Target, an AAA family ATPase from the Terrabacteria group: MPLPEGRGNVELAERLPHVRWIGGGSGAGKTTVAARLAADHGLRLYSCDPMQSDHARRSNPVDHPLLHDFLAMDMDERWVNRPPSVMLKTFHGFQGEGFHLILEDLLALPEEPPILAEGYKLLPRLVSPLLSGPNQAVWLVPTPPFRRVAVEMRGSTWDIAGRTSNAERALVNLLARDELFTGEVVKQAAALALRVIEVDGTLSLEDLTMRVAERLGLT

Starting binder, a 125-residue nanobody: QLQLQESGPGLVKPSETLSLTCTVSGGSISSDDSYWGWIRQPPGKGLEWIGHIFSGQAPQYNPSLENRVTISVDTSKNQFSLKLSSVTAADTAVYYCARGPSGIDWFLPGFWDYRGQGTLVTVSS

A model of the two together, with the target as the first chain:
């Protein structure tokens, strides 16, 4: 069940001032930057992706219909047969489904050390009402060429396209869907006056990490 | 082809330390931009995340186990390990080591789908 926007969020914001948030698109380096910042600044890292199996176990078809519909699809239905716009609109994590499970996890963690949370599920519209100040969140979005390179680097160890009947179409669809998602992230962030860093590969990891640290008030 | 294999004692006495090793072949823990983790399944229950390491960073642990768990990496042997101290009967479970991809991957339902065969550890006097 997604959290309602509005009045409950003021109470939650008062309970989460120790949380800093890194959202954005896949392949922008969020996890690597977050891990480095957590180590350098003594923060507890919360990464959304490793929790997916636990969250799926805590889910149900009534409160999490997009997830359960996706789980029922074979690989071609997930990645080949449907247009990217439909893939975007039906993917649970892009639509905020299950965000309440992330909040339950964060509220169950100690307030010390402070928490650095990262993942694509941390949508600007969902995180914004939880913020107590301007230096608490940032979104990293990859350019389309940078996202393609990131997918190619992971393809040697994790191959979505190769598990379908049409790898070329699956890759095209994945990249198109992800571009639509990052467009939505940028749009939401702009409407909410939230900070975005576009990642195109021109910054080293060290420089990107420093830039993110500045945006999160860790310098 | 990536393979993970759990090894260690299947019987541990209460109050002692459970110790398991995961040997990784067909991939490299230090050069693979992935999560390397431990999960367990108590009898009749679902999978419980114990903890993980990402690309040589400090381990992250399930808060309910944090005070008793240590995960470490031996890059020279391409192994990572689990130590769980002060065990009780509640720690009886099938233990798996697992690999999770970095970044956003929406093609599979389980983040920890690349895992070993599992090893039953029984805590009994």
């Amino acid at each position: 069940m997604p959290l309602p926007e509005g009045r409950g969020n003021v109470e939650l914001a008062e309970r989460l001032p120790h949380v800093r948030w890194i959202g954005g698109g896949s392949g922008a380096g969020k996890t690597t930057v977050a891990a480095r910042l957590a180590a350098d600044h003594g923060l507890r890292l919360y990464s959304c992706d490793p929790m997916q199996s636990d969250h799926a176990r805590r889910s149900n078809p009534v409160d999490h219909p997009l997830l359960h519909d996706f789980l029922a699809m074979d690989m071609d239905e997930r990645w080949v047969n449907r247009p990217p716009s439909v893939m975007l609109k039906t993917f649970h994590g892009f639509q905020g489904e299950g965000f309440h499970l992330i909040l339950e996890d964060l509220l169950a963690l100690p307030e010390e050390p402070p928490i650095l949370a990262e993942g694509y599920k941390l949508l600007p519209r969902l995180v914004s009402p939880l913020l107590s100040g301007p230096n608490q969140a940032v979104w990293l979005v990859p350019t389309p060429p940078f996202r393609r390179v990131a997918v190619e680097m992971r393809g040697s160890t994790w191959d979505i396209a190769g598990r379908t009947s049409n790898a070329e179409r699956a890759l095209v669809n994945l990249l198109a869907r992800d571009e639509l998602f990052t467009g939505e992230v940028v749009k939401q962030a702009a409407a909410l006056a939230l900070r975005v860093i576009e990642v195109d590969g021109t910054l080293s990891l060290e420089d990107l990490t420093m830039r993110v640290a500045e945006r999160l008030g860790l310098t | 082809q990536l393979q993970l294999q759990e090894s260690g004692p299947g019987l541990v006495k209460p109050s002692e330390t459970l110790s398991l090793t995961c040997t990784v072949s067909g991939g490299s823990i230090s050069s693979d931009d992935s999560y390397w983790g431990w999960i367990r399944q108590p009898p009749g229950k679902g999978l419980e995340w114990i903890g993980h390491i990402f690309s040589g960073q400090a381990p992250q642990y399930n808060p309910s186990l944090e005070n008793r768990v240590t995960i470490s990496v031996d890059t020279s042997k391409n192994q990572f390990s689990l130590k769980l101290s002060s065990v009780t009967a509640a720690d009886t479970a099938v233990y798996y080591c697992a690999r999770g991809p970095s970044g956003i991957d929406w093609f599979l339902p389980g983040f920890w789908d690349y895992r070993g065969q599992g090893t039953l550890v029984t805590v009994s006097s």

The target site included the S26 loop, helical residues around A35, P50 and F70, and the region from R154 to R177. The starting binder, the first incumbent, could not be placed on the target with confidence. Every structure and binding outcome here was computed, not measured. Numbering runs sequentially along each chain rather than by an antibody scheme, and all mutations are in the binder.

The first mutant, G103H/D105I, changed two CDR3 residues whose contacts were unknown. It was predicted to bind the target worse. It also lacked a reliable pose, so no contact explained the decline.

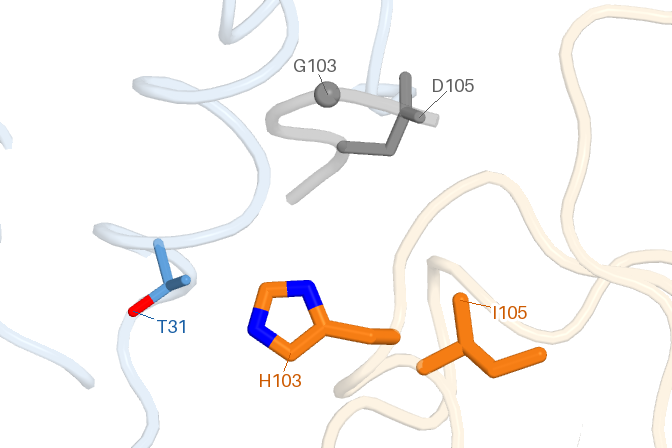
G103H/D105I near target T31, with the old binder laid onto the new pose (old side chains gray, new ones orange, target residues blue). Here and below, any dashes link polar atoms that lie close in one sampled model; the description keeps to bonds found in a majority of the models.

S34Y replaced a small CDR1 serine, also without assignable contacts, with tyrosine. Predicted affinity went sharply up, and this mutant became the incumbent. The binder now had a defined pose, yet Y34 made no consistent target contact. It may have helped organize the binding loops, but the contacts did not explain the gain.

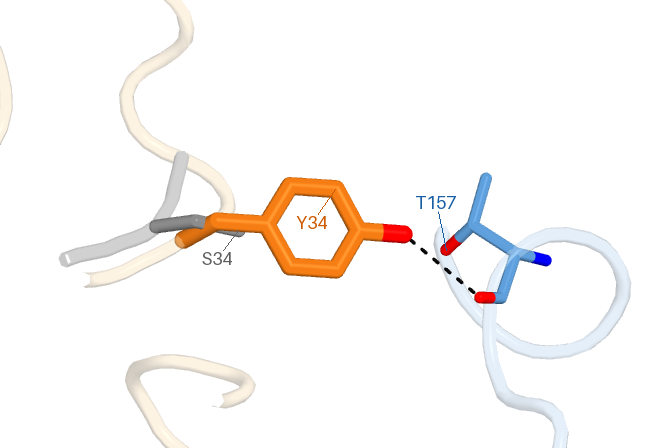
S34Y beside target T157.

I104G/L108G removed two CDR3 side chains: I104 had grazed target S26 and D49, and L108 had rested against target I160. The pair left predicted binding about unchanged and was not kept. The G104 backbone hydrogen-bonded to target D49, while G108 brushed target Q52, F70, F91 and H92. Binder F107 exchanged target Q52 for I160, suggesting that rearrangement offset the losses.

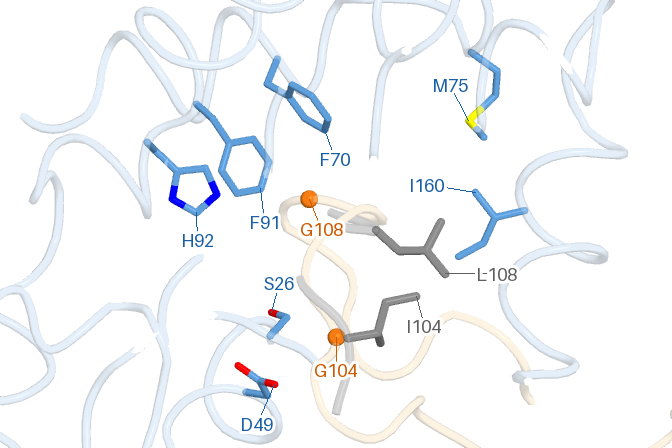
I104G/L108G with target S26, D49, F70, F91, H92 and I160.

Y34F/D113L took the hydroxyl from Y34, which had no regular target partner, and the charge from CDR3's D113, which had just reached target R163. Against the incumbent, modelled affinity was far lower. No dependable pose remained. Either polar group might have supported loop shape, but their effects could not be separated.

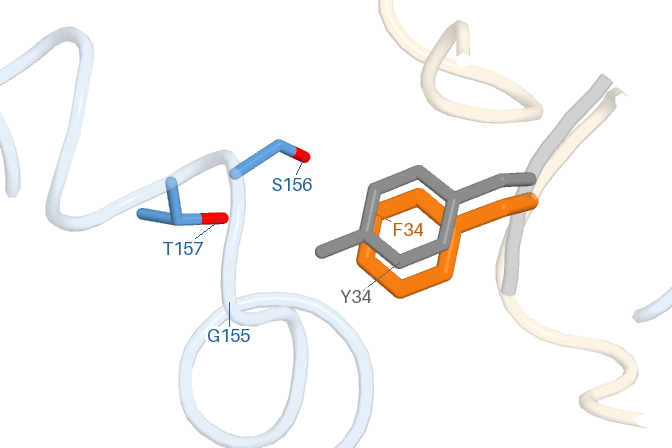
Y34F beside target G155, S156 and T157.

S102Q/F107W enlarged two CDR3 residues. The S102 backbone had hydrogen-bonded to target R154, and F107 had nestled among target Q52, L67, F70, F91 and H92. The mutant's predicted affinity decreased greatly. It could not be placed reliably. Tryptophan may have been too bulky for that largely hydrophobic pocket, though S102Q could also have contributed.

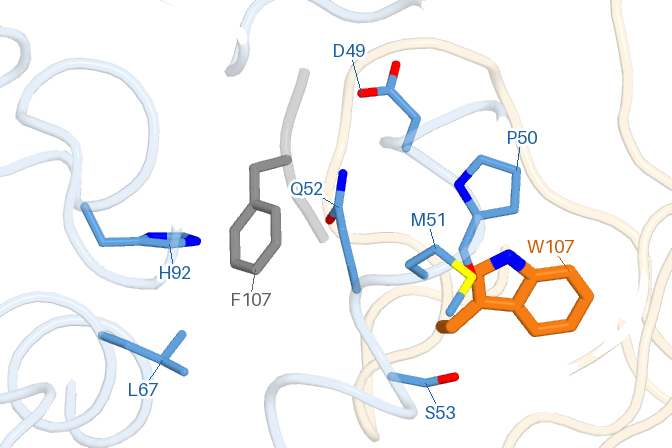
F107W laid onto the earlier pose, near target P50, Q52, L67 and H92.

D105T/Y114L also altered CDR3. Binder D105 had lain against target S26 and Y120 and hydrogen-bonded with S26 and R177, close to the target's like-charged D49 and D178. Y114 had made no lasting contact. The computed consequence was greatly weakened binding. The pose became uncertain, perhaps because the aspartate's polar interactions were disturbed or because Y114 had braced the loop.

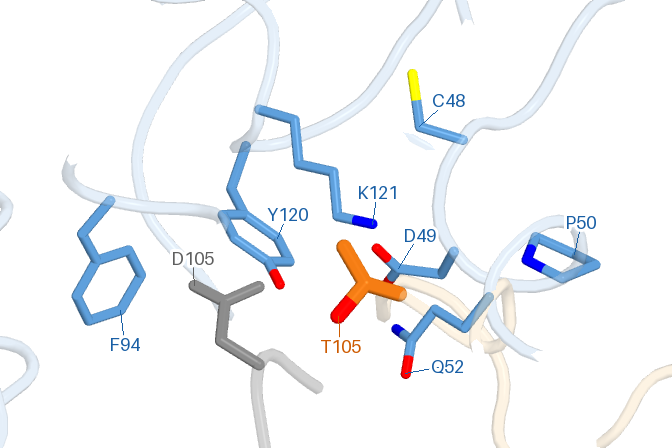
D105T laid onto the earlier pose, near target D49, Q52, F94 and Y120.

L108V/Y114V put valines in place of L108, which had leaned on target I160, and Y114, which had no steady partner. This one was expected to bind far worse. It yielded no trustworthy pose. L108 had already been removed in one pair without net cost, whereas both mutants lacking Y114 fared badly. That hinted at a structural role for the tyrosine, though β-branched valine might also have strained the loop at 108.

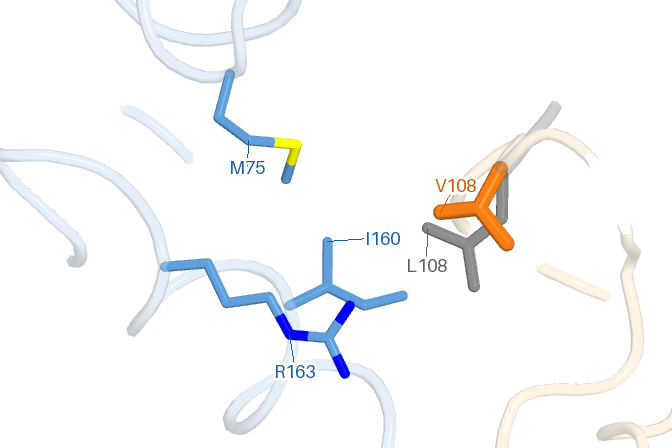
L108V with target M75, I160 and R163.

Y35I/S102L replaced a CDR1 ring that had covered target T31, S47 and P50, along with the serine whose backbone bonded to target R154. Predicted affinity went down. I35 held no consistent contact, L102 only skimmed R154, and the pose shifted. In CDR2, F54 lost target A35 and Q60 lost target Y46 and S47, despite new contacts from binder Q57. The broad Y35 ring plausibly helped seat this face of the binder, but it was not tested alone.

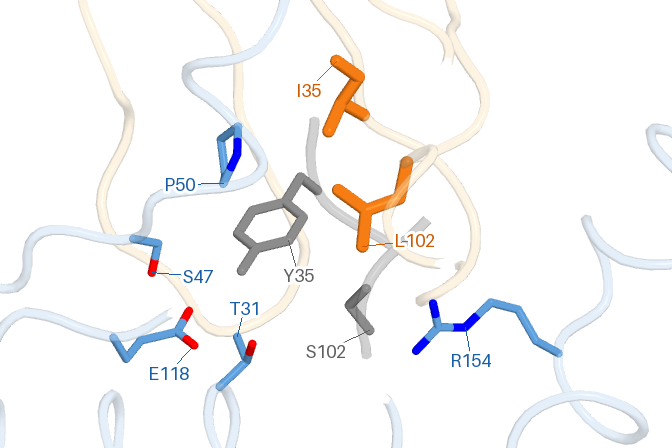
Y35I/S102L with target T31, S47, P50, E118 and R154.

D32R reversed the charge of a CDR1 residue that had no persistent target contact. It greatly weakened predicted binding. The complex no longer had a confident arrangement, and the contacts offered no explanation. The S34Y mutant remained the incumbent.

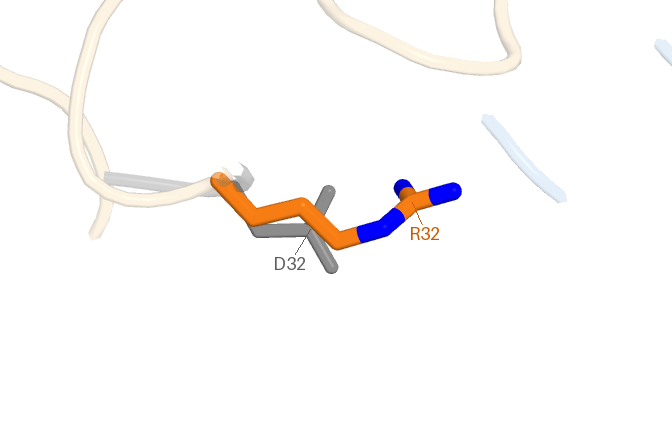
D32R laid onto the earlier pose, with no target residue close enough to draw.

P59S/W106L changed a CDR2 proline without a regular partner and a CDR3 tryptophan that had spread across target W79, I160, A161, A170, L171 and L174. Modelled affinity was higher than the incumbent's, and both mutations were carried forward. S59 lightly touched target L45, and L106 retained target I160 and L174. Binder F54 gained target T32, while binder P63 lost target D105. A smaller hydrophobe or a more flexible CDR2 may have improved the fit.

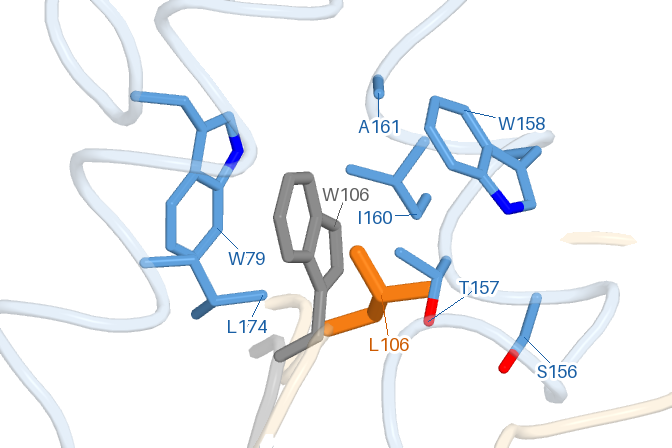
W106L among target W79, I160, A161 and L174.

D105G/F111L trimmed two CDR3 residues. Binder D105 by then only grazed target S26, T157 and D178, while F111 had pressed against target D49, P50 and Q52. The mutant's computed affinity decreased. G105 just reached target Y120. L111 kept only P50 of its three partners, though its backbone hydrogen-bonded to target S53. Reduced packing or a loop loosened by glycine could have accounted for the loss.

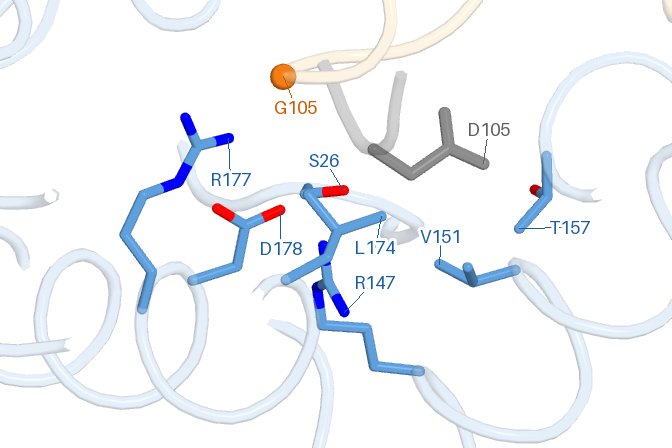
D105G with target S26, T157, R177 and D178.

H52M replaced a CDR2 histidine that had sat against target P50. The predicted consequence was strengthened binding, and the mutant became the incumbent. M52 met the same proline, whose nonpolar ring probably suited flexible, hydrophobic methionine better. Elsewhere, binder D33 gained a backbone hydrogen bond to target R154, and framework residues P63 and E66 settled against target D105 and P110, respectively.

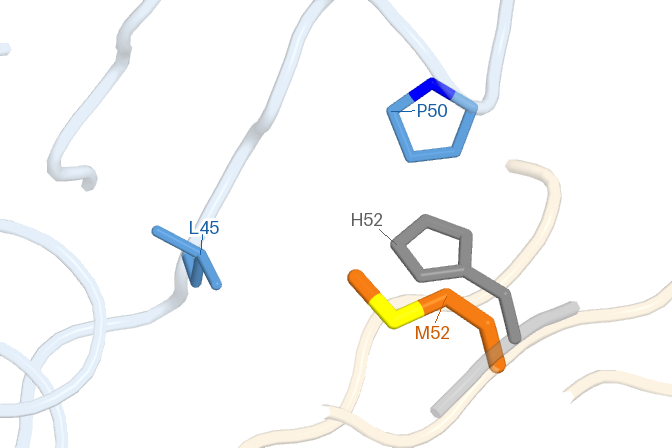
H52M beside target L45 and P50.

D32R/Q57I changed two lightly engaged residues: D32 now brushed target T32, and CDR2's Q57 brushed target A39. This mutant was predicted to bind better and took over as incumbent. R32 packed against T32, I57 lay along the target helix at A35, R36 and A39, and the binder's I104 backbone gained a hydrogen bond to target D49. Isoleucine plausibly suited the two alanines and the arginine's aliphatic stem. Since D32R alone had done badly, Q57I was the likelier contributor, but the background had changed and Q57I was never isolated.

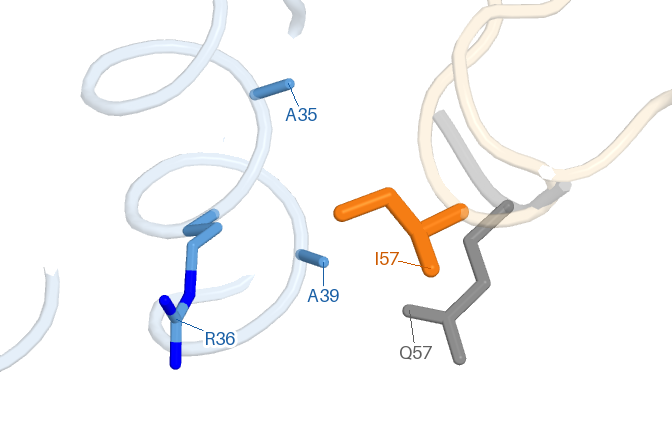
Q57I beside target A35, R36 and A39.

F107I put a branched aliphatic side chain in place of the ring surrounded by target Q52, A56, L67, F70, L71, F91 and H92. Expected affinity was far lower than the incumbent's. I107 kept only F91, and binder D105 lost its hydrogen bonds to target S26 and G27 and its salt bridge to target K30. Phenylalanine apparently both filled the pocket and positioned the neighboring stretch of CDR3.

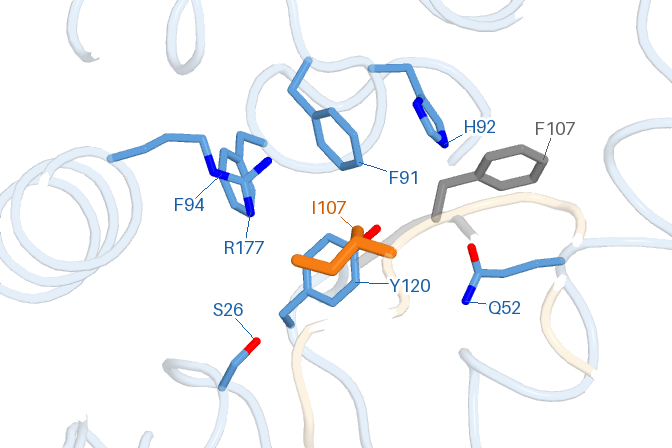
F107I with target S26, Q52, F91, H92 and Y120.

The best design overall carried D32R/S34Y/H52M/Q57I/P59S/W106L and had a confidently modelled interface, with predicted binding far better than the start's.

Final binder: QLQLQESGPGLVKPSETLSLTCTVSGGSISSRDYYWGWIRQPPGKGLEWIGMIFSGIASQYNPSLENRVTISVDTSKNQFSLKLSSVTAADTAVYYCARGPSGIDLFLPGFWDYRGQGTLVTVSS

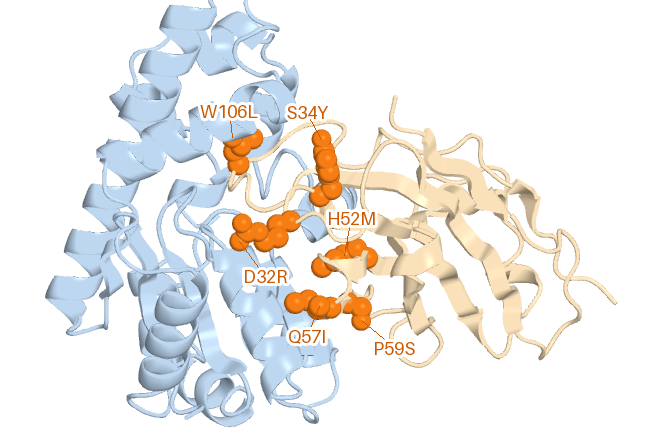
The whole final complex, with the target pale blue, the binder pale orange and side chains that differ from the start as orange spheres.

The predictions favored a CDR3 anchored by phenylalanine at 107, in the pocket around target F70, F91 and H92. Around target P50 they favored methionine at 52, accompanied by binder aromatics Y35, W49, F111 and W112. Hydrophobic F54 and I57 covered the target's A35 helix, and leucine sufficed at 106. Polar contacts completed the modelled interface, with binder D33, E66 and D105 pairing with target R154, R44 and K30, respectively, and binder Q60 bonding to the backbone of target S47. Tyrosine at 34 was strongly preferred to serine and ultimately rested on target T157.

The predictions argued most directly against isoleucine at 107. Tryptophan there, and replacements of Y35, S102, D105, F111, D113 or Y114, also looked risky, although that evidence came only from paired mutations. Arginine at 32 was tolerated only in the later background alongside I57. A residue with little direct target contact was not necessarily safe to change.